Side-chain replacements in an antibody Fv against a DUF192 protein

The target is a bacterial DUF192 domain-containing protein: MSRAERVFGPGPHTLTCDGRAVAPVAVAETSATRGKGLSGTDRVEGALWITRCPSVHMVGMRYPIDVAVVDRDGVVLLVKTIKPWTGGTWFRRHASATVEAPAGAMASWGVVPGSRLAVDRSRAHASGEDR

The starting Fv, numbered sequentially along its heavy (H:) and light (L:) chains, with prefixes reserved for antibody residues: VH: QVQLVQSGAEVKKPGASVKVSCKASGYNLLQDLIHWVRQAPGQRLEWMGDIYMASDTRGYNQKFKGRVTITRDTSASTAYMELSSLRSEDTAVYYCARDLDQQGLSWGQGTLVTVSS VL: DIVMTQSPLSLPVTPGEPASISCRSRQSLVDSNGNTYLAWYLQKPGQSPQLLIYKASNRASGVPDRFSGSGSGTDFTLKISRVEAEDVGVYYCFQSLGETLTFGGGTKLEIK

A model of the two together, with the target as the first chain:
């Protein structure tokens, strides 16, 4: 029997970049969800925002992802594509949170260093309309 | 190994400003966090502030509040530190350094700034 | 600011003998993920600082085996198992956990 693909997301909230909605986003706020991240999945739909996360655990990733590291105001400090199995912990000064997404997604959303990212919880992303 | 190259030594009078530059030979600093650290004669090393080259995000040591401006020129791949209202106690060697993400700092050669009347 | 205190301030050593340098921080240097933000630098006469140890105990590339770092939380030690003439200089501990990065006061190692 083939193994079922494990897909993370899409999350219930909206990721904005400089005020524009760019993707659905899930928010990891508990110690368990923050520690787990995307590990054990085969791909991600939308993004994962990991709160209170100045460093990112890369062990156990099965696919490449894009990572944006943001400060307390949501300003992107850097964007990096991280390949699977590179492992290790990654820390950046002034970082408050990390945002994980499919490889290439940050570029397609126009996310660059200096962009301001935010989670818009006032409109849950639950519909397949247009997306 | 990336080698940081800083601008040359300077002699200044009290009340003037100095601007020290820092770039890498053959390497683009755009993805780096750059620190500035000084060392007065016989004194410990003292962190002044830092800058993310790509985002222009800056942090400062509160001790230098209002006197230090850290900037960058992305097209020249160069970081700058400007210290204003110089005093004789600002005589020091000024270093730039690359942050190696929990693997310490990689330092430039240093720039001596002498402040004397 | 996280105050870093080194001892001794001066360390005269006979060549071939061991040396030990202590560093204490006023706060823990361990973050919520278990990473330790303590490094050791050697500044040889007339030179820029050079990294010896990062994450309290990891030797930087090219650093001889005679250098080792240990400790956790707030108390850290740099050891040189057998001092050589090229080891002369000032040793600094350094923390990068705080908003302001701070160095210890330095330990001057000299051959006697």

All structures and binding outcomes here are predictions from modeled complexes, not measurements.

Mutant 1 is H:L33T/L:Y37F. H:Leu33 in CDR-H1 rests against target Arg93, and L:Tyr37 in CDR-L1 against Phe91. Is it true that these replacements would leave binding unaffected?

Result: No, predicted binding drops sharply, and no reliable pose emerges. Threonine may cover Arg93 less well than leucine, but the two changes cannot be separated here.

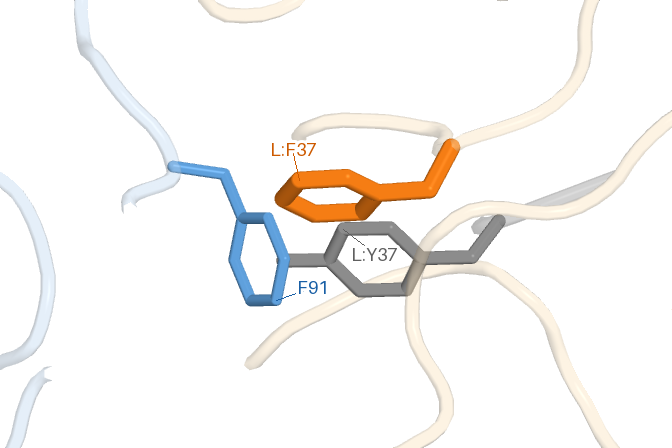
L:Y37F beside Phe91, with the old side chain gray, the new one orange and target residues blue. Dashes in these pictures mark polar contacts in a single prediction; the text follows the consensus of the predictions, so the two can differ.

Mutant 2 is H:S55F. H:Ser55 in CDR-H2 lies against target Pro113. With phenylalanine there, should we expect improvement?

Result: No, expect a steep decline. The model finds no convincing complex, probably because the ring is too large for this spot.

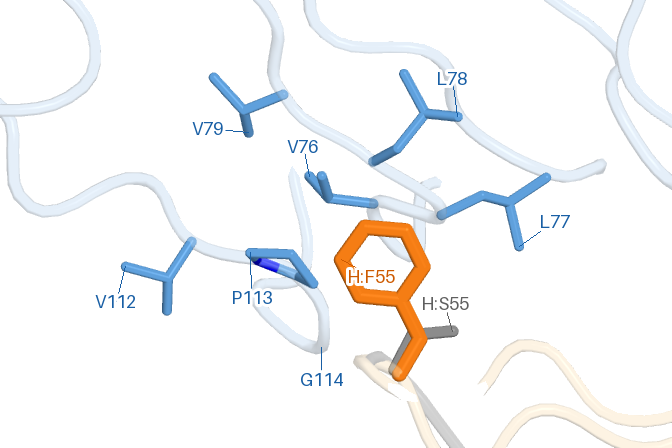
H:S55F near Leu77 and Pro113, overlaid on the parent's pose.

Mutant 3 is H:D99Y/H:D101E, both in CDR-H3. H:Asp99 grazes target Arg93, while H:Asp101 forms a salt bridge with Arg92. Would it outcompete the parent?

Result: No, it is predicted to lose badly, and its placement is uncertain. Glutamate keeps the charge but lengthens the reach, while tyrosine trades charge for bulk; either could disturb the loop.

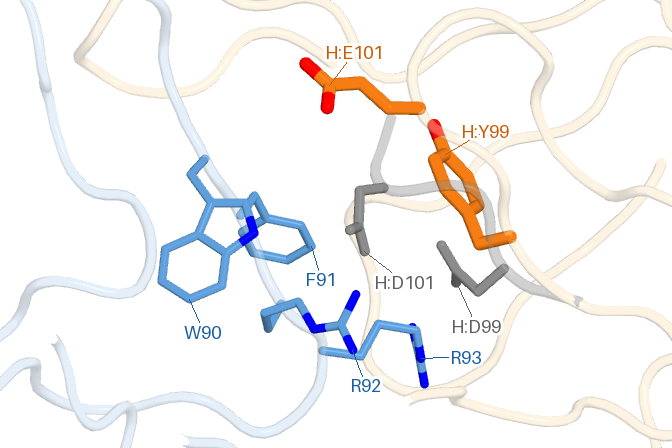
H:D99Y/H:D101E near Arg92 and Arg93, overlaid on the parent's pose.

Mutant 4 is H:S55A, which removes the hydroxyl from the serine beside target Pro113. Does it impair binding?

Result: No, it improves predicted binding and becomes the parent. H:Ala55 brushes Val75, Val76, Leu77 and Gly114. H:Thr57 gains a hydrogen bond to Asp71 and contact with His94, while H:Gln102 loosens from Phe91. A small nonpolar group likely lets CDR-H2 settle against this hydrophobic strand.

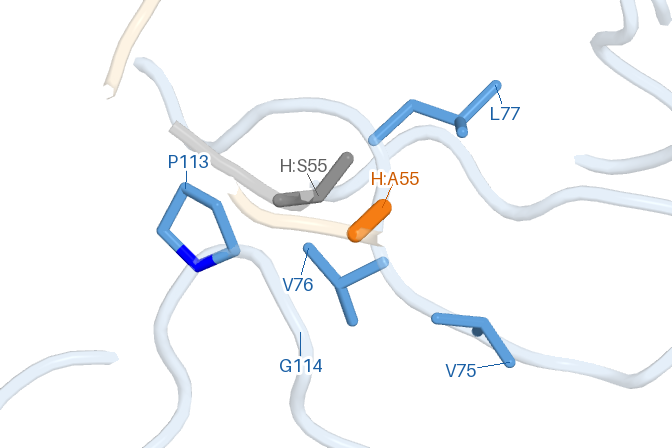
H:S55A beside Val75, Val76 and Leu77.

Mutant 5 is H:Y52E/H:A55Y/H:D101E/H:Q102D. H:Tyr52 in CDR-H2 contacts target Leu77, Arg93 and His94 and hydrogen-bonds to the Arg93 backbone. H:Ala55 borders the strand, H:Asp101 pairs with Arg92, and H:Gln102 skims Thr89 through Phe91. Gain, loss, or wash?

Result: A large predicted loss, without a dependable pose. Losing the ring at H:52 and crowding H:55 are both plausible causes.

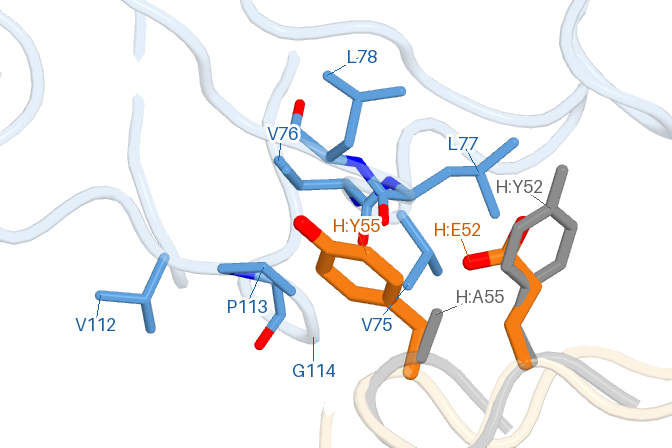
H:Y52E/H:A55Y near Leu77 and Pro113, overlaid on the parent's pose.

Mutant 6 is H:H35V/H:A55S/L:E99D/L:L101V. H:His35 lightly touches target Arg93, and H:Ala55 the strand. In CDR-L3, L:Glu99 hydrogen-bonds to Arg93 through its backbone and L:Leu101 leans on it. Would this hurt the binder's grip?

Result: Yes, modeled binding weakens greatly, and no pose can be trusted. Restoring serine undoes the earlier gain, but the starting design tolerated it, so the changes around Arg93 probably contribute.

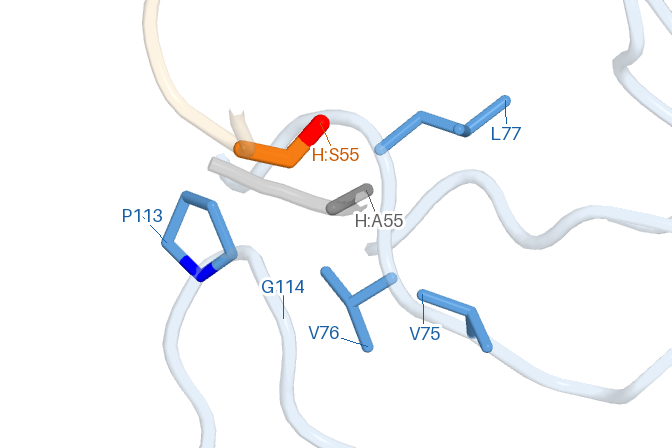
H:A55S beside Val75, Val76 and Leu77.

Mutant 7 is H:L33Y/H:Y52N/H:A55Y/H:D99N. H:Leu33, H:Tyr52 and, marginally, H:Asp99 all meet target Arg93, while H:Ala55 sits by Leu77. Is it true that binding would be unaffected?

Result: No, predicted binding falls steeply, with no settled complex. Adding two rings while removing another and a charge may spoil the fit in several places.

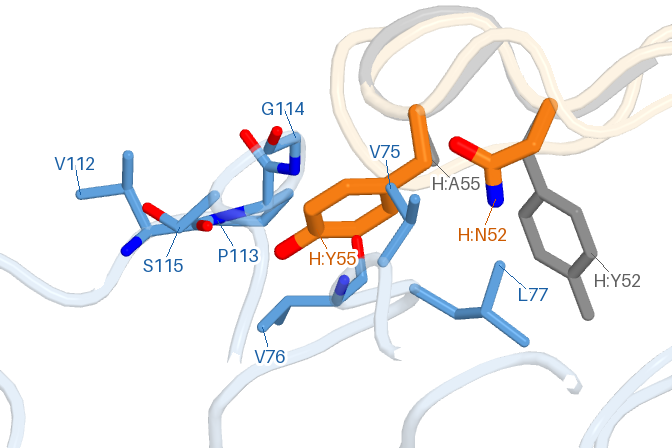
H:Y52N/H:A55Y near Leu77 and Pro113, overlaid on the parent's pose.

Mutant 8 is H:D99Y/L:G98R. H:Asp99 sits at the edge of target Arg93, which the backbone of L:Gly98 hydrogen-bonds. Should we expect the binder to improve?

Result: No, expect a severe decline. The model cannot place it reliably. Removing an acid and adding a base plausibly makes the site unwelcoming to arginine.

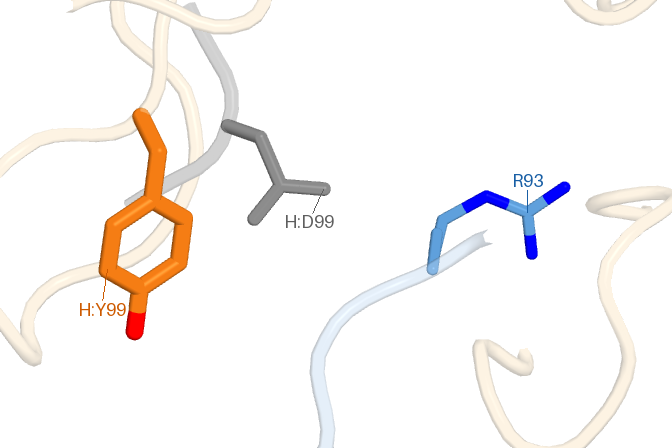
H:D99Y near Arg93, overlaid on the parent's pose.

Mutant 9 is H:T57M/L:N35D. H:Thr57 hydrogen-bonds to target Asp71 and contacts Leu77 and His94; L:Asn35 in CDR-L1 hydrogen-bonds to Thr89. Would this mutant outcompete the parent?

Result: No, it is predicted to fall far behind, with no credible pose. Both replacements remove side-chain hydrogen-bond donors, which may explain the loss.

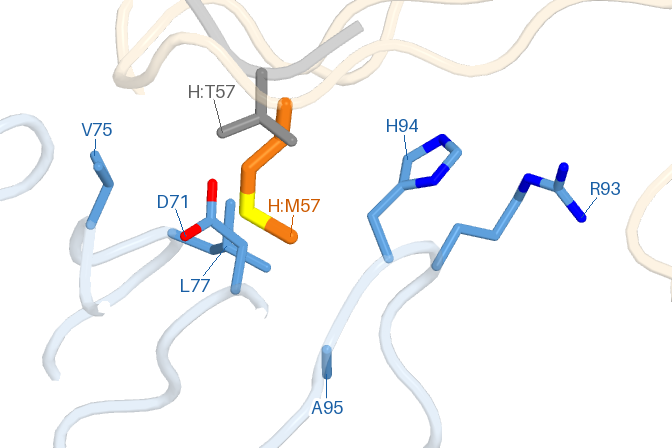
H:T57M near Asp71, Leu77 and His94, overlaid on the parent's pose.

Mutant 10 is H:Q102E/H:Q103K/L:S96P/L:E99D. H:Gln102 skims target Thr89 through Phe91, and H:Gln103 has no steady partner. In CDR-L3, L:Ser96 grazes Arg93 and L:Glu99 bonds to it through the backbone. Does this impair binding?

Result: No, predicted binding is essentially intact, and the parent stays. H:Glu102 rests on Trp90, H:Lys103 remains free, and L:Pro96 brushes Trp90 and Arg93. L:Asp99 keeps the hydrogen bond, presumably because it needs only the main chain.

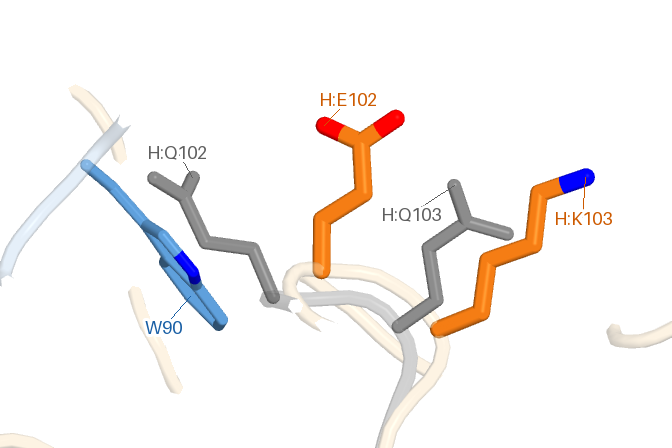
H:Q102E/H:Q103K near Trp90, with the parent overlaid on the mutant's pose.

Mutant 11 is H:H35W/H:T57S/H:D101L/L:N33D. H:His35 grazes target Arg93, H:Thr57 bonds to Asp71, H:Asp101 pairs with Arg92, and L:Asn33 in CDR-L1 contacts Thr89. Gain, loss, or wash?

Result: A predicted loss, in a different pose. H:Trp35 finds no steady partner, H:Ser57 hydrogen-bonds to His94, H:Leu101 meets Leu78, Lys80 and Ile82, and L:Asp33 meets Arg34. These contacts apparently cannot make up for the original arrangement.

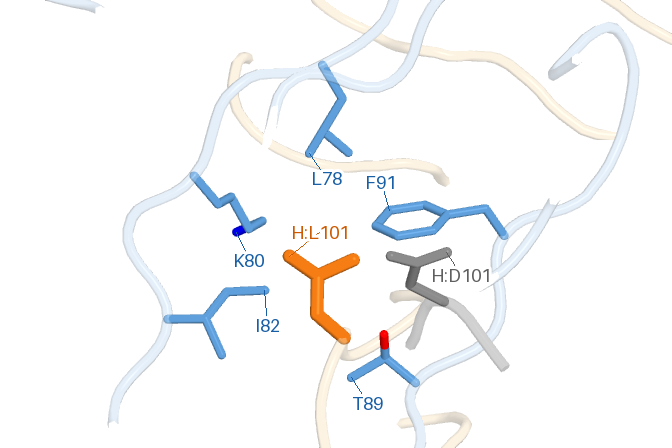
H:D101L near Leu78, Lys80 and Ile82, with the parent overlaid on the mutant's pose.

Mutant 12 is L:Y37F alone, removing the hydroxyl from the ring against target Phe91. Would it hurt the binder's grip?

Result: No, modeled binding holds steady, and the parent is kept. L:Phe37 still meets Phe91, so the ring seems sufficient. This points to H:L33T as the problem in mutant 1, although that had a different parent.

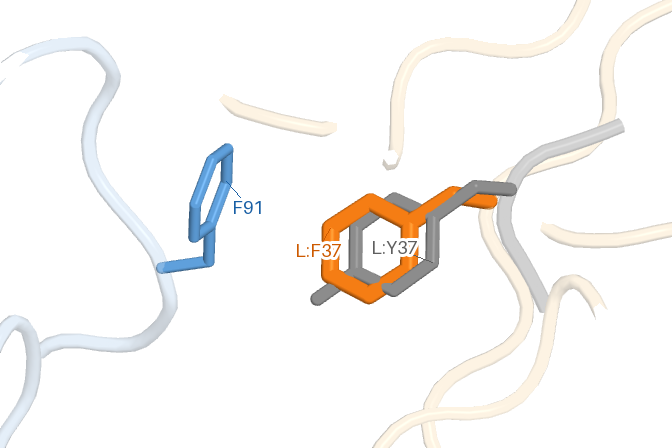
L:Y37F beside Phe91.

Mutant 13 is H:L33Q/H:D50K/H:Y52L/H:D99E. All the original residues touch target Arg93, H:Asp99 only faintly. H:Asp50 in CDR-H2 forms a salt bridge with it and hydrogen-bonds to His94. Is it true that binding would be unaffected?

Result: No, predicted binding drops heavily, leaving no reliable pose. Lysine probably repels Arg93, though the altered packing around it could matter as much.

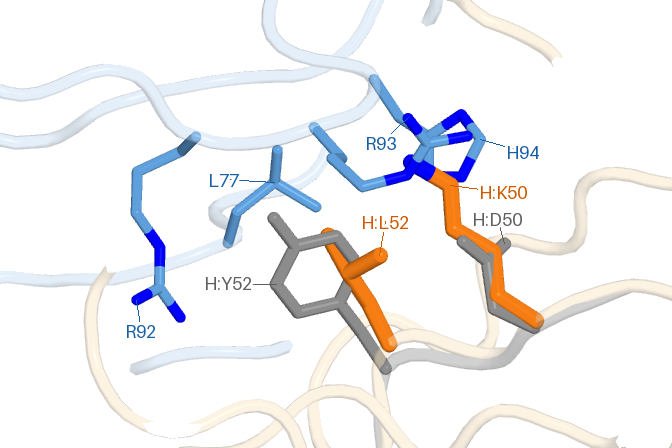
H:D50K/H:Y52L near Arg93 and His94, overlaid on the parent's pose.

Mutant 14 is L:S96P/L:L101V. L:Ser96 grazes target Arg93, and L:Leu101 lies against it. Should we expect the binder to improve?

Result: Yes, improvement is expected, and this becomes the parent. The L:Pro96 backbone hydrogen-bonds to Arg93, L:Val101 keeps its contact, and L:Leu97 now meets Phe91. The pair may shape CDR-L3 better around the arginine. Each appeared earlier in a mutant that brought no gain, so neither earns sole credit.

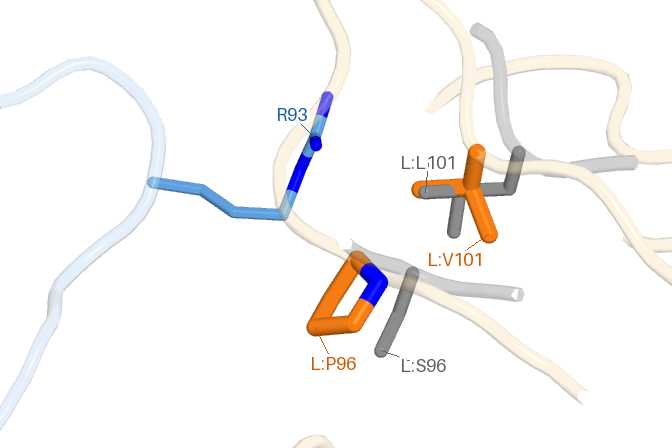
L:S96P/L:L101V beside Arg93.

Mutant 15 is H:D99Y alone. In this parent, H:Asp99 has no steady target contact. Would the mutant outcompete it?

Result: No, it is predicted to lose by a wide margin. H:Tyr99 brushes Phe91 and Arg92, and H:Gln31 gains contact with Pro113, which does not explain the loss. Aspartate may support the loop's shape or offset nearby positive charge. This replacement could also account for mutants 3 and 8.

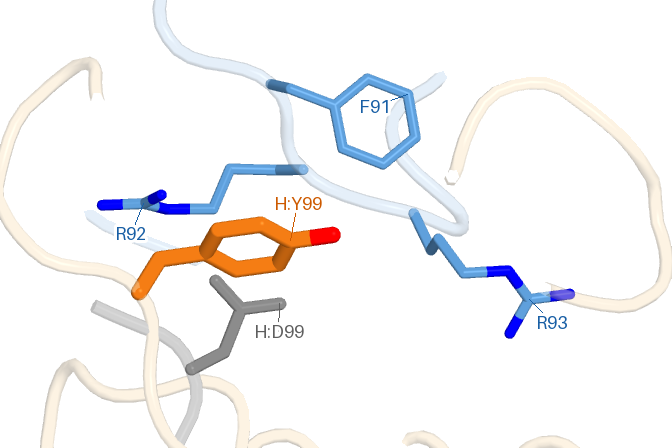
H:D99Y near Phe91, Arg92 and Arg93.

Mutant 16 is H:A54G/H:R58K/H:D101N/L:A56G. In CDR-H2, H:Ala54 contacts target Pro113 and H:Arg58 grazes His94. H:Asp101 pairs with Arg92, while L:Ala56 in CDR-L2 has no steady partner. Does this impair binding?

Result: No, it improves predicted binding and is carried forward. H:Gly54 skims Pro113 and Gly114, H:Lys58 still grazes His94, and L:Gly56 stays free. H:Asn101 gives up the salt bridge and rests against Trp90 and Arg92. H:Gln31 in CDR-H1 gains contacts with Leu78 and Pro113 and a hydrogen bond to the Val79 backbone. Hydrogen bonds from L:Asn33 to target Ser55 and from L:Tyr37 to the Phe91 backbone disappear. Closer seating of CDR-H1 may outweigh these losses, but no single replacement can be credited.

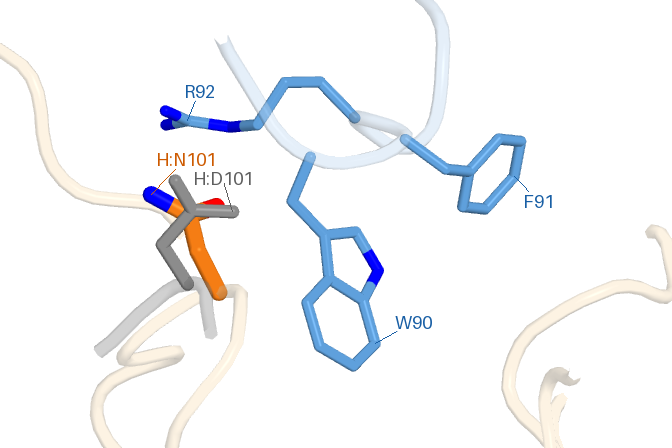
H:D101N beside Trp90, Phe91 and Arg92.

Mutant 16 is the best design overall, predicted to bind far better than the start, with a confidently modeled interface. It carries H:A54G/H:S55A/H:R58K/H:D101N/L:A56G/L:S96P/L:L101V: VH: QVQLVQSGAEVKKPGASVKVSCKASGYNLLQDLIHWVRQAPGQRLEWMGDIYMGADTKGYNQKFKGRVTITRDTSASTAYMELSSLRSEDTAVYYCARDLNQQGLSWGQGTLVTVSS VL: DIVMTQSPLSLPVTPGEPASISCRSRQSLVDSNGNTYLAWYLQKPGQSPQLLIYKGSNRASGVPDRFSGSGSGTDFTLKISRVEAEDVGVYYCFQPLGETVTFGGGTKLEIK

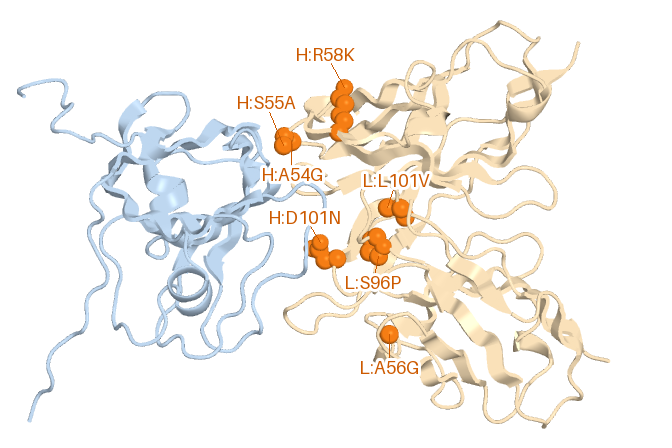
The final complex, with the target pale blue, the binder pale orange and side chains that differ from the start as orange spheres.

The predictions favor a binder that encloses target Arg93, with an acid at H:50, nonpolar packing from H:Leu33 and L:Val101, an aromatic ring at H:52, and backbone hydrogen bonds from L:Pro96, L:Gly98 and L:Glu99. Along the target's Val75 to Leu77 strand, they favor a small nonpolar residue at H:55, with H:Thr57 bonding to Asp71 and H:Gln31 reaching Val79. Target Phe91 is served by either tyrosine or phenylalanine at L:37, and Arg92 can accept a neutral amide at H:101.

They argue against bulky rings at H:55 and against replacing H:Asp99, despite its scant contact. Positive charge beside Arg93 and loss of H:Leu33 or H:Tyr52 also look unfavorable, though these were tested only alongside other replacements.